Recognition of an archaeal heavy metal-binding domain protein by a helical minibinder

The target was a heavy metal-binding domain-containing protein from Methanococcus maripaludis, and the binder was a helical protein of 90 residues. All structures and binding outcomes described here were computed, and none was measured.

Target sequence: MIVTTSDKIEGKEIESYTGFIMGSLAAKAGTKDQVEAKKKALYGLFRKGKEDGADGIISVKLDSVSYKSEETGEEMVEYTYYGTAVKFKN

Starting design: SDKELYEFVTDVLSAARKMTLEEAEPIVSKQFKVYLEDKGYSPEEGLRVLRLARRLLVQIGREKGFSQEDVRAVFKFFFEGLNEFIKENN

Computed backbone of the complex, before any changes:
């Protein structure tokens, strides 16, 4: 499965766009767990692409938001990767 | 405009708080789909609006005291609405 921030893939023609997908994970703000959460959010995007039978994920973007956990009262950072799932022409 | 989207997000959160998340899911999903349809957005513009709506959800949730559970649920329902919008308009 090919993954890119570009809106196209060299040498491939896109047959269909199957939809937008995302992967998301939060960690405590200001801790090393933020690095791991970002990586796991990206892996979550890959997993969703595979589950949907995508040949590629294009136009990948990363966002973060901060919120206060209602369970712990701690400030959290949530990383979200967005992408467009595609299928290639044969 | 950002002001119009801010008011829309506020209204959706206010309404969703008055029902169960199960009841809210189809209603909120459709509200976002209709919002995008009424604006005549492309798929790329729709994703950009979703990403902005997420930031507004977090901001409004803090400002007006909506629960994190409702904020996160409404975002998820907006994402579902975006994908329905794309399927029906492509």

The starting design laid its third and fourth helices across the target's strands. At one end, binder residues Leu47, Phe75, Phe79, Leu82 and Ile86 covered a hydrophobic patch formed by target Phe20, Ile21, Met22 and Tyr82, while binder Asn83 hydrogen-bonded to the backbone of target Phe20. Further along, binder arginines 51, 54, 55, 62 and 72 formed salt bridges with an acidic region comprising target Asp63, Glu75 and Glu78. Each trial was made on the best design so far, called the current lead, and compared with it. All substitutions were in the binder, and target residues are always identified as such.

1. Val58 to Lys, Gln68 to Glu and Asn83 to Glu were made together. Val58 had rested on target Val65, Gln68 on target Tyr67 and Glu70, and Asn83 on target Phe20. Predicted affinity fell steeply, and the variant could not be placed reliably. Putting charges at three neutral contact sites probably carried a desolvation cost, although their separate effects were unknown.

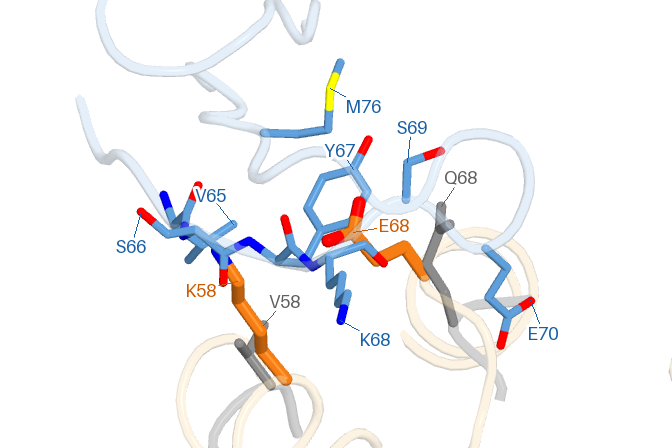
Gln68 to Glu and Val58 to Lys, overlaid on the earlier pose, with old side chains in gray, new ones in orange and target residues, including Val65, Tyr67 and Glu70, in blue. The close-ups each come from a single predicted structure, whose polar contacts are dashed; the discussion ignores those that don't recur across predictions.

2. Phe79 to His altered the ring that lay against target Phe20, Ile21 and Met22. By the model, this variant was far less likely to bind. No dependable binding geometry emerged. Histidine is aromatic but smaller and more polar, which suggested that this patch needed a substantial nonpolar surface.

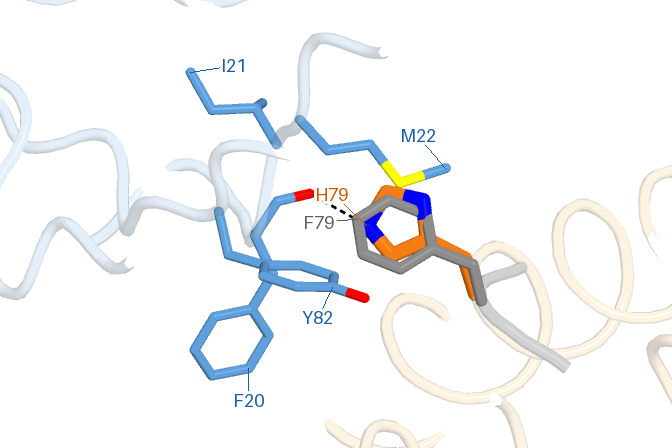
Phe79 to His beside target Phe20, Ile21, Met22 and Tyr82.

3. Leu47 to Lys, Arg51 to Lys and Phe79 to Lys were combined. Leu47 and Phe79 had covered the hydrophobic patch, and Arg51 had paired with target Asp63. Predicted affinity dropped sharply, leaving the binder's position uncertain. Burying lysine charges against nonpolar side chains was a plausible cause.

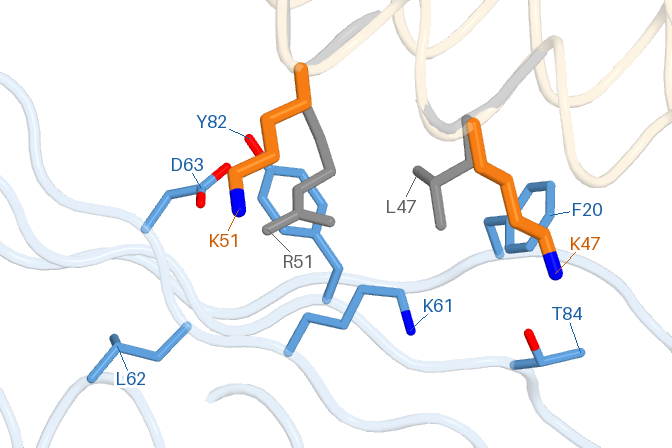
Arg51 to Lys and Leu47 to Lys, overlaid on the earlier pose, near target Phe20, Lys61, Asp63 and Tyr82.

4. Asn83 to Gln lengthened the amide bonded to the backbone of target Phe20, while Lys87 to Arg changed a residue with no lasting contact. Binding became much less likely in the model, which found no convincing arrangement. Backbone hydrogen bonds demand precise geometry, so the extra methylene was the likelier cause, though it was not tested alone.

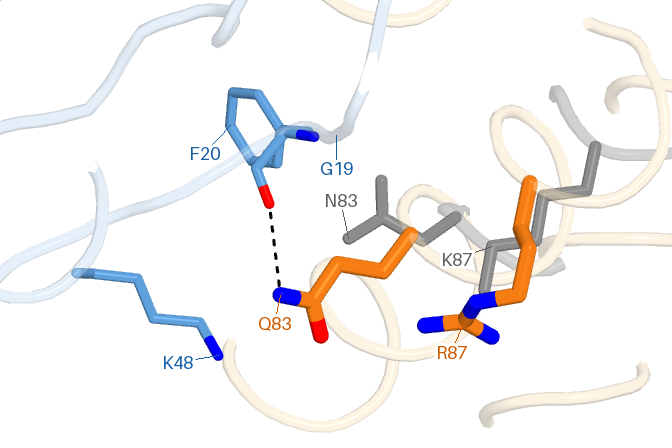
Asn83 to Gln and Lys87 to Arg with target Gly19, Phe20 and Lys48.

5. Val9 to Leu, in the first helix, accompanied Ser42 to Thr, in a loop. Neither original residue had steadily touched the target. Predicted affinity rose, and the variant became the current lead. The new residues also stayed off the interface, and Arg54 lost its hydrogen bonds to target Thr80 and Tyr82, so the contacts did not explain the gain.

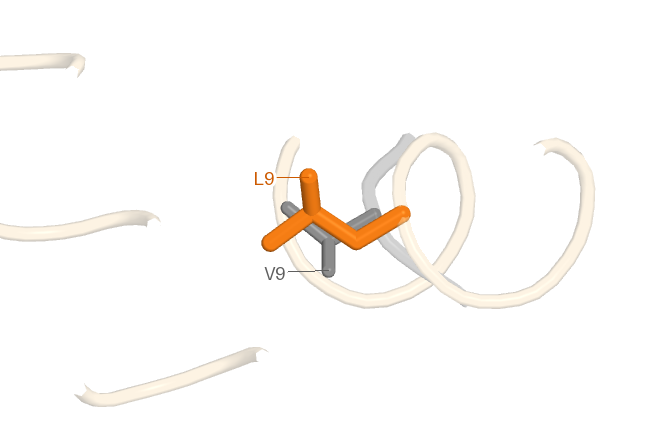
Val9 to Leu, with no target residue near enough to be drawn.

6. Arg55 to Lys, Gln68 to Tyr and Asn83 to Gln came next. Arg55 had grazed target Asp63 and Val65, while Gln68 and Asn83 had made backbone hydrogen bonds with target Glu70 and Phe20, respectively. The result was a large fall in predicted affinity. Tyr68 bonded to target Glu78 and Gln83 kept the backbone bond, but the binder shifted and Arg51 gave up target Asp63 to Arg54. Accommodating the longer amide may have displaced the helices.

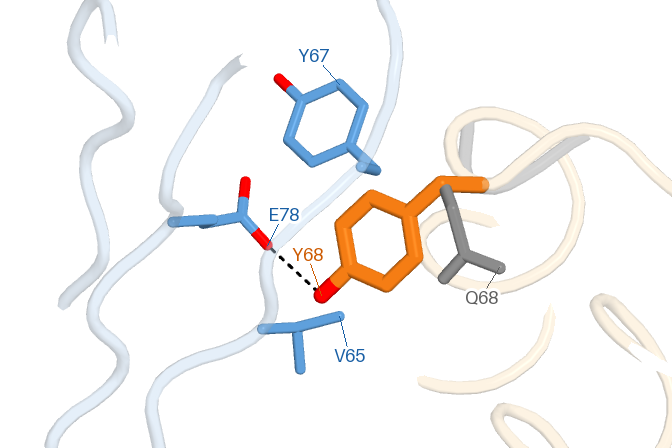
Gln68 to Tyr near target Val65, Tyr67 and Glu78, with the old binder overlaid on the new pose.

7. Leu50 to Phe enlarged a third-helix residue that had only brushed target Tyr82. The model judged the variant far less likely to bind and could not settle on a complex. There may have been too little room for a rigid ring here.

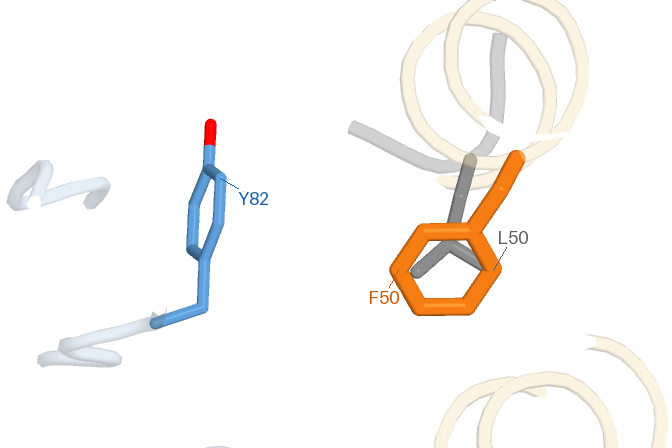
Leu50 to Phe next to target Tyr82.

8. Tyr6 to Arg, Glu22 to Lys and Gln68 to Lys all added positive charge. Only Gln68 had engaged the target, at its Tyr67 and Glu70. Predicted affinity fell heavily, with no trustworthy structure to inspect. Either disruption of that contact or a disturbance of the binder's first two helices could have been responsible.

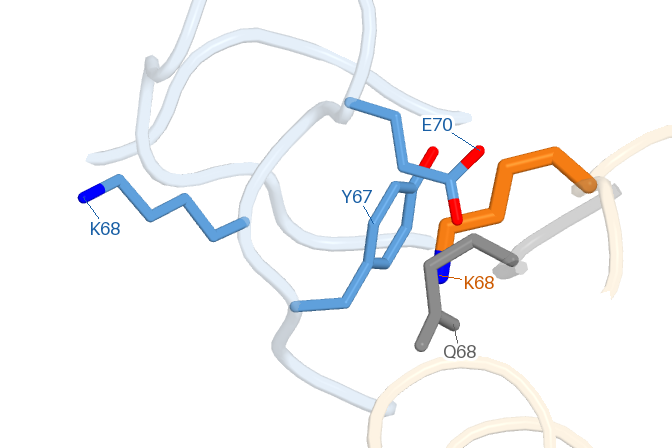
Gln68 to Lys with target Tyr67, Lys68 and Glu70.

9. Arg55 to Lys and Gln68 to Tyr were tried with Lys76 to Ile. Gln68 had lain against target Tyr67 and Glu70, whereas Arg55 had skimmed target Asp63 and Val65, and Lys76 target Met22. This design was more likely to bind, by the model, and all three substitutions entered the current lead. Tyr68 rested on target Val65 and Tyr67 and hydrogen-bonded to target Glu78, Ile76 met target Met22, and Lys55 made no steady contact. Added nonpolar contact probably helped, and the contrast with trial 6 cast further suspicion on Gln83.

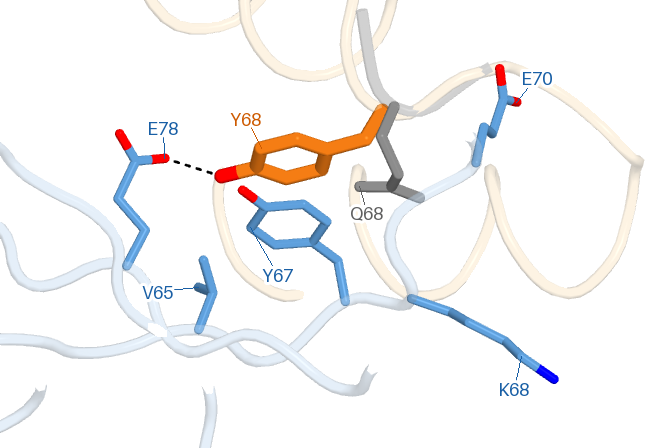
Gln68 to Tyr among target Val65, Tyr67, Glu70 and Glu78.

10. Arg51 to Tyr replaced a side chain that lay along target Lys61 and Tyr82 and paired with target Asp63. Predicted affinity fell markedly. Tyr51 found no stable partner, and Arg54 left target Val65 and bridged to target Asp63. The original salt bridge and packing apparently outweighed any repulsion between Arg51 and target Lys61.

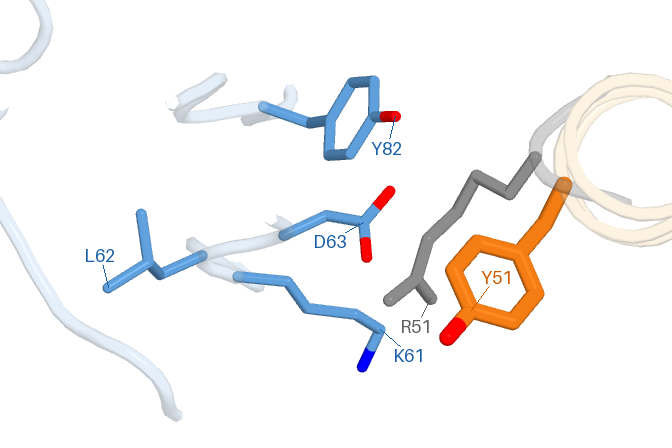
Arg51 to Tyr with target Lys61, Leu62, Asp63 and Tyr82.

11. Arg51 to Lys was paired with Leu82 to Val, shortening residues that had contacted target Asp63 and Phe20, respectively. The modelled likelihood of binding dropped greatly. In a shifted complex, Lys51 lay on target Phe20 and Tyr82 without a salt bridge, Val82 lost contact, and Phe75 left target Met22 and Tyr82. Positive charge alone seemed insufficient at position 51, although the valine may have shared the blame.

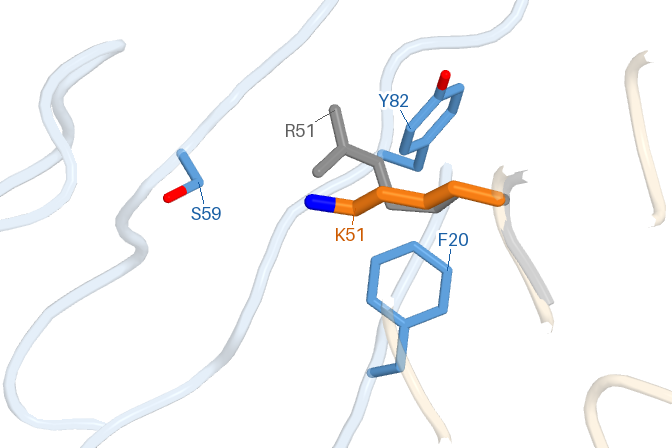
Arg51 to Lys near target Phe20, Ser59 and Tyr82, with the old binder overlaid on the new pose.

12. Leu82 to Ala, Asn83 to Ser and Ile86 to Leu changed three residues gathered around target Phe20. Predicted affinity declined steeply. Ser83 kept the backbone bond but not the packing, and Leu86 extended to target Tyr17 and Gly19. Elsewhere, Arg51 lost target Asp63 and Phe75 lost target Met22, suggesting that repacking this end had unsettled the centre.

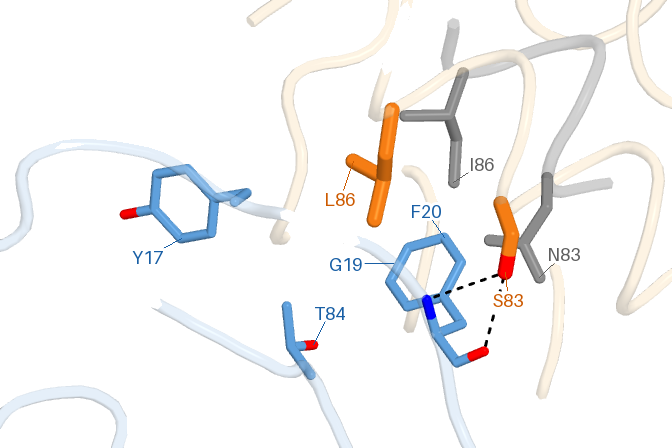
Ile86 to Leu and Asn83 to Ser beside target Tyr17, Gly19 and Phe20.

13. Pro43 to Val affected a residue early in the third helix that had lightly touched target Phe20. The variant was much less likely to bind, by the model. Val43 and Glu44 both engaged target Tyr17, but the binder moved and Arg51 parted from target Lys61 and Asp63. Proline's rigidity may have helped to position the helix.

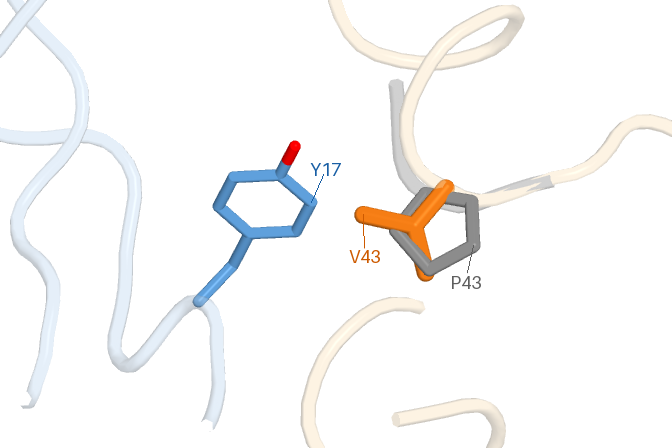
Pro43 to Val near target Tyr17, with the old binder overlaid on the new pose.

14. Arg62 to Lys, Tyr68 to Phe and Phe75 to Lys were introduced together. Arg62 had bonded to target Ser66 and Glu75, Tyr68 had bonded to target Glu78, and Phe75 had covered target Met22 and Tyr82. Predicted affinity plunged, and no credible placement remained. A charge on the hydrophobic patch was a likely cause, possibly compounded by removal of the hydroxyl and guanidinium groups.

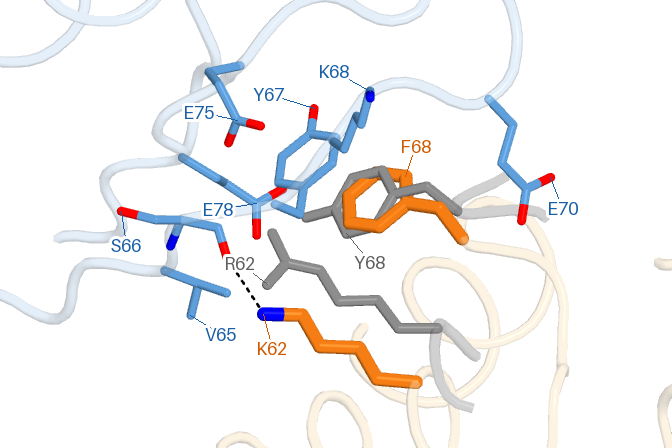
Tyr68 to Phe and Arg62 to Lys with target Ser66, Tyr67, Glu75 and Glu78.

15. Arg51 to Leu, Arg72 to His and Leu82 to Tyr replaced partners of target Asp63, Glu78 and Phe20, respectively. The model rated binding far less likely. Leu51 still touched target Tyr82, and the binder's new tyrosine lay on target Phe20, but His72 scarcely reached target Glu78. The remaining packing apparently could not make up for the arginines' salt bridges.

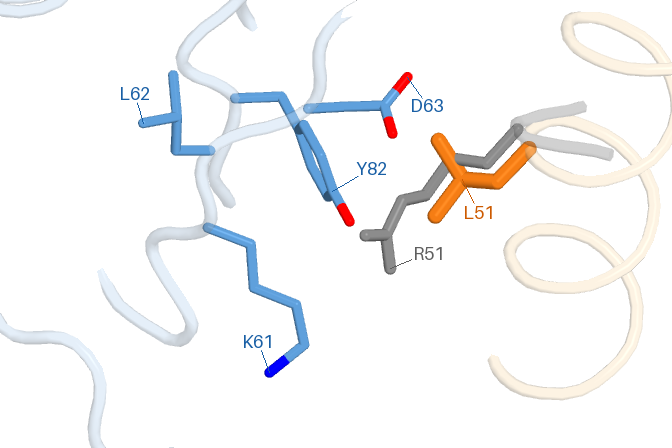
Arg51 to Leu beside target Lys61, Asp63 and Tyr82.

16. Asn83 to Asp exchanged the amide at target Phe20 for a carboxylate of similar size. A large loss of predicted affinity followed. Asp83 retained a backbone hydrogen bond but no longer packed there, and Phe75 lost target Tyr82. Together with the glutamate, glutamine and serine variants, this suggested that both the neutrality and the size of asparagine mattered.

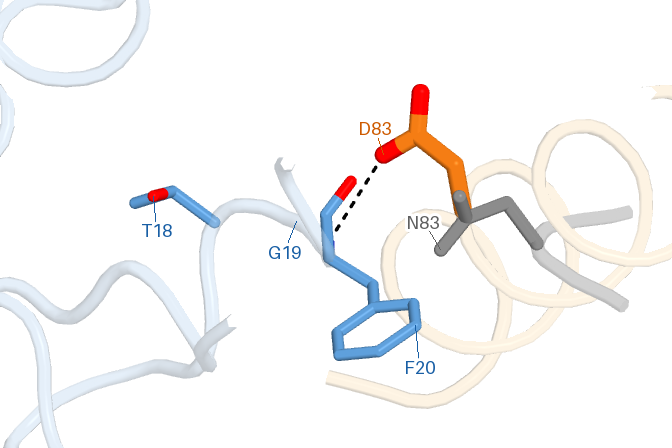
Asn83 to Asp with target Thr18, Gly19 and Phe20.

17. Ile86 to Ala trimmed a residue late in the fourth helix that had leaned on target Phe20. Predicted affinity increased, making this the current lead. Ala86 still touched the same residue, while Ile76 lost its contact with target Met22. A methyl group may have fitted more easily, and alanine favors helices, but no new contact accounted for the gain.

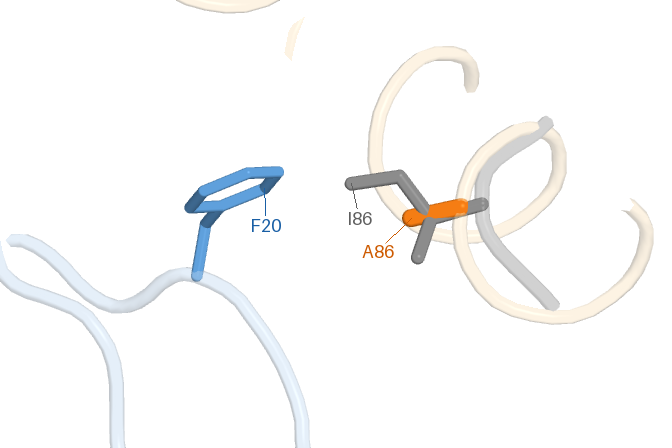
Ile86 to Ala next to target Phe20.

18. Arg51 to Asn and Arg72 to Asn placed short amides where arginines had paired with target Asp63 and Glu78. By the model, the design became far less likely to bind. Asn51 hydrogen-bonded to target Tyr82, Asn72 hardly reached target Glu78, and Lys55 took up target Asp63. These contacts seemed poor replacements for the reach and charge of the arginines.

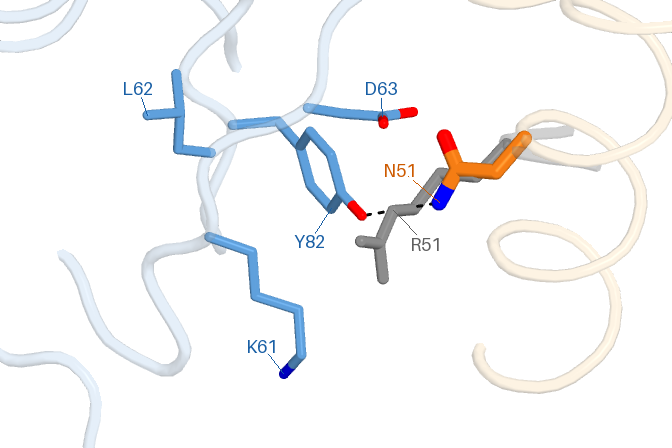
Arg51 to Asn near target Lys61, Asp63 and Tyr82.

19. Glu44 to Arg was combined with Phe79 to Lys. Glu44 had just grazed target Phe20, whereas Phe79 had spanned target Phe20, Ile21, Met22 and Tyr82. Predicted affinity fell sharply. Arg44 made only glancing contacts, Lys79 retained just target Phe20 and Met22, and the binder shifted. Loss of the phenyl ring was the probable cause, in keeping with trial 2.

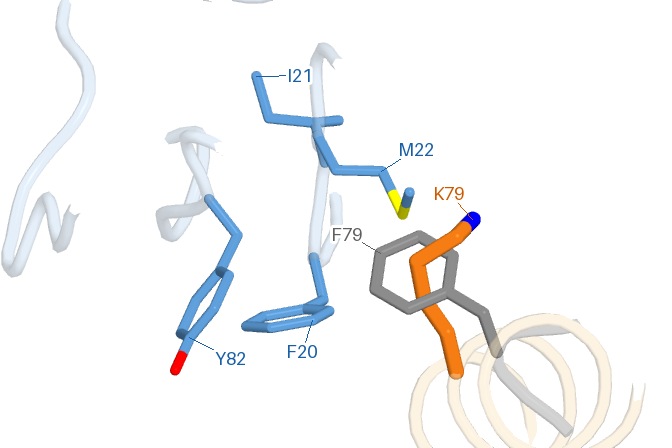
Phe79 to Lys with target Phe20, Ile21, Met22 and Tyr82.

The best design was that of trial 17, which carried Val9 to Leu, Ser42 to Thr, Arg55 to Lys, Gln68 to Tyr, Lys76 to Ile and Ile86 to Ala. Its interface was modelled with confidence, and its predicted affinity stood far above that of the starting design.

Final design: SDKELYEFLTDVLSAARKMTLEEAEPIVSKQFKVYLEDKGYTPEEGLRVLRLARKLLVQIGREKGFSYEDVRAVFIFFFEGLNEFAKENN

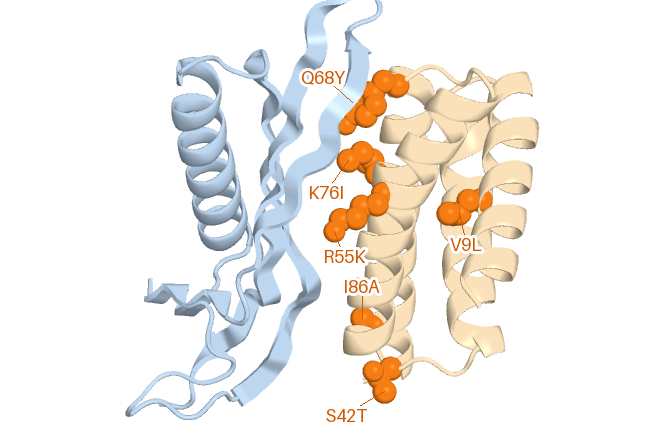
The final complex, with the target in pale blue, the binder in pale orange and side chains that differ from the start as orange spheres.

The predictions favored a binder that covered target Phe20, Met22 and Tyr82 with nonpolar side chains, namely Leu47, Phe75, Phe79 and Leu82, of which Phe79 had the most direct support. Beside these, they favored a short, neutral amide at position 83 for the backbone of target Phe20, and alanine over isoleucine at position 86. Across the acidic region, the preferred arrangement paired Arg51 with target Asp63, and Arg54 and Arg72 with target Glu78. Val58 and Tyr68 covered target Val65, the tyrosine also bonding to target Glu78, although its benefit was seen only alongside other substitutions.

The predictions disfavored polar or charged residues on the hydrophobic patch, an aromatic ring at position 50, valine in place of Pro43, and every replacement tried for Arg51 or Asn83. Whenever Arg54 formed a salt bridge with target Asp63, predicted affinity was far lower, so new contacts appeared to be of little value if they came with a rearrangement of the central ones.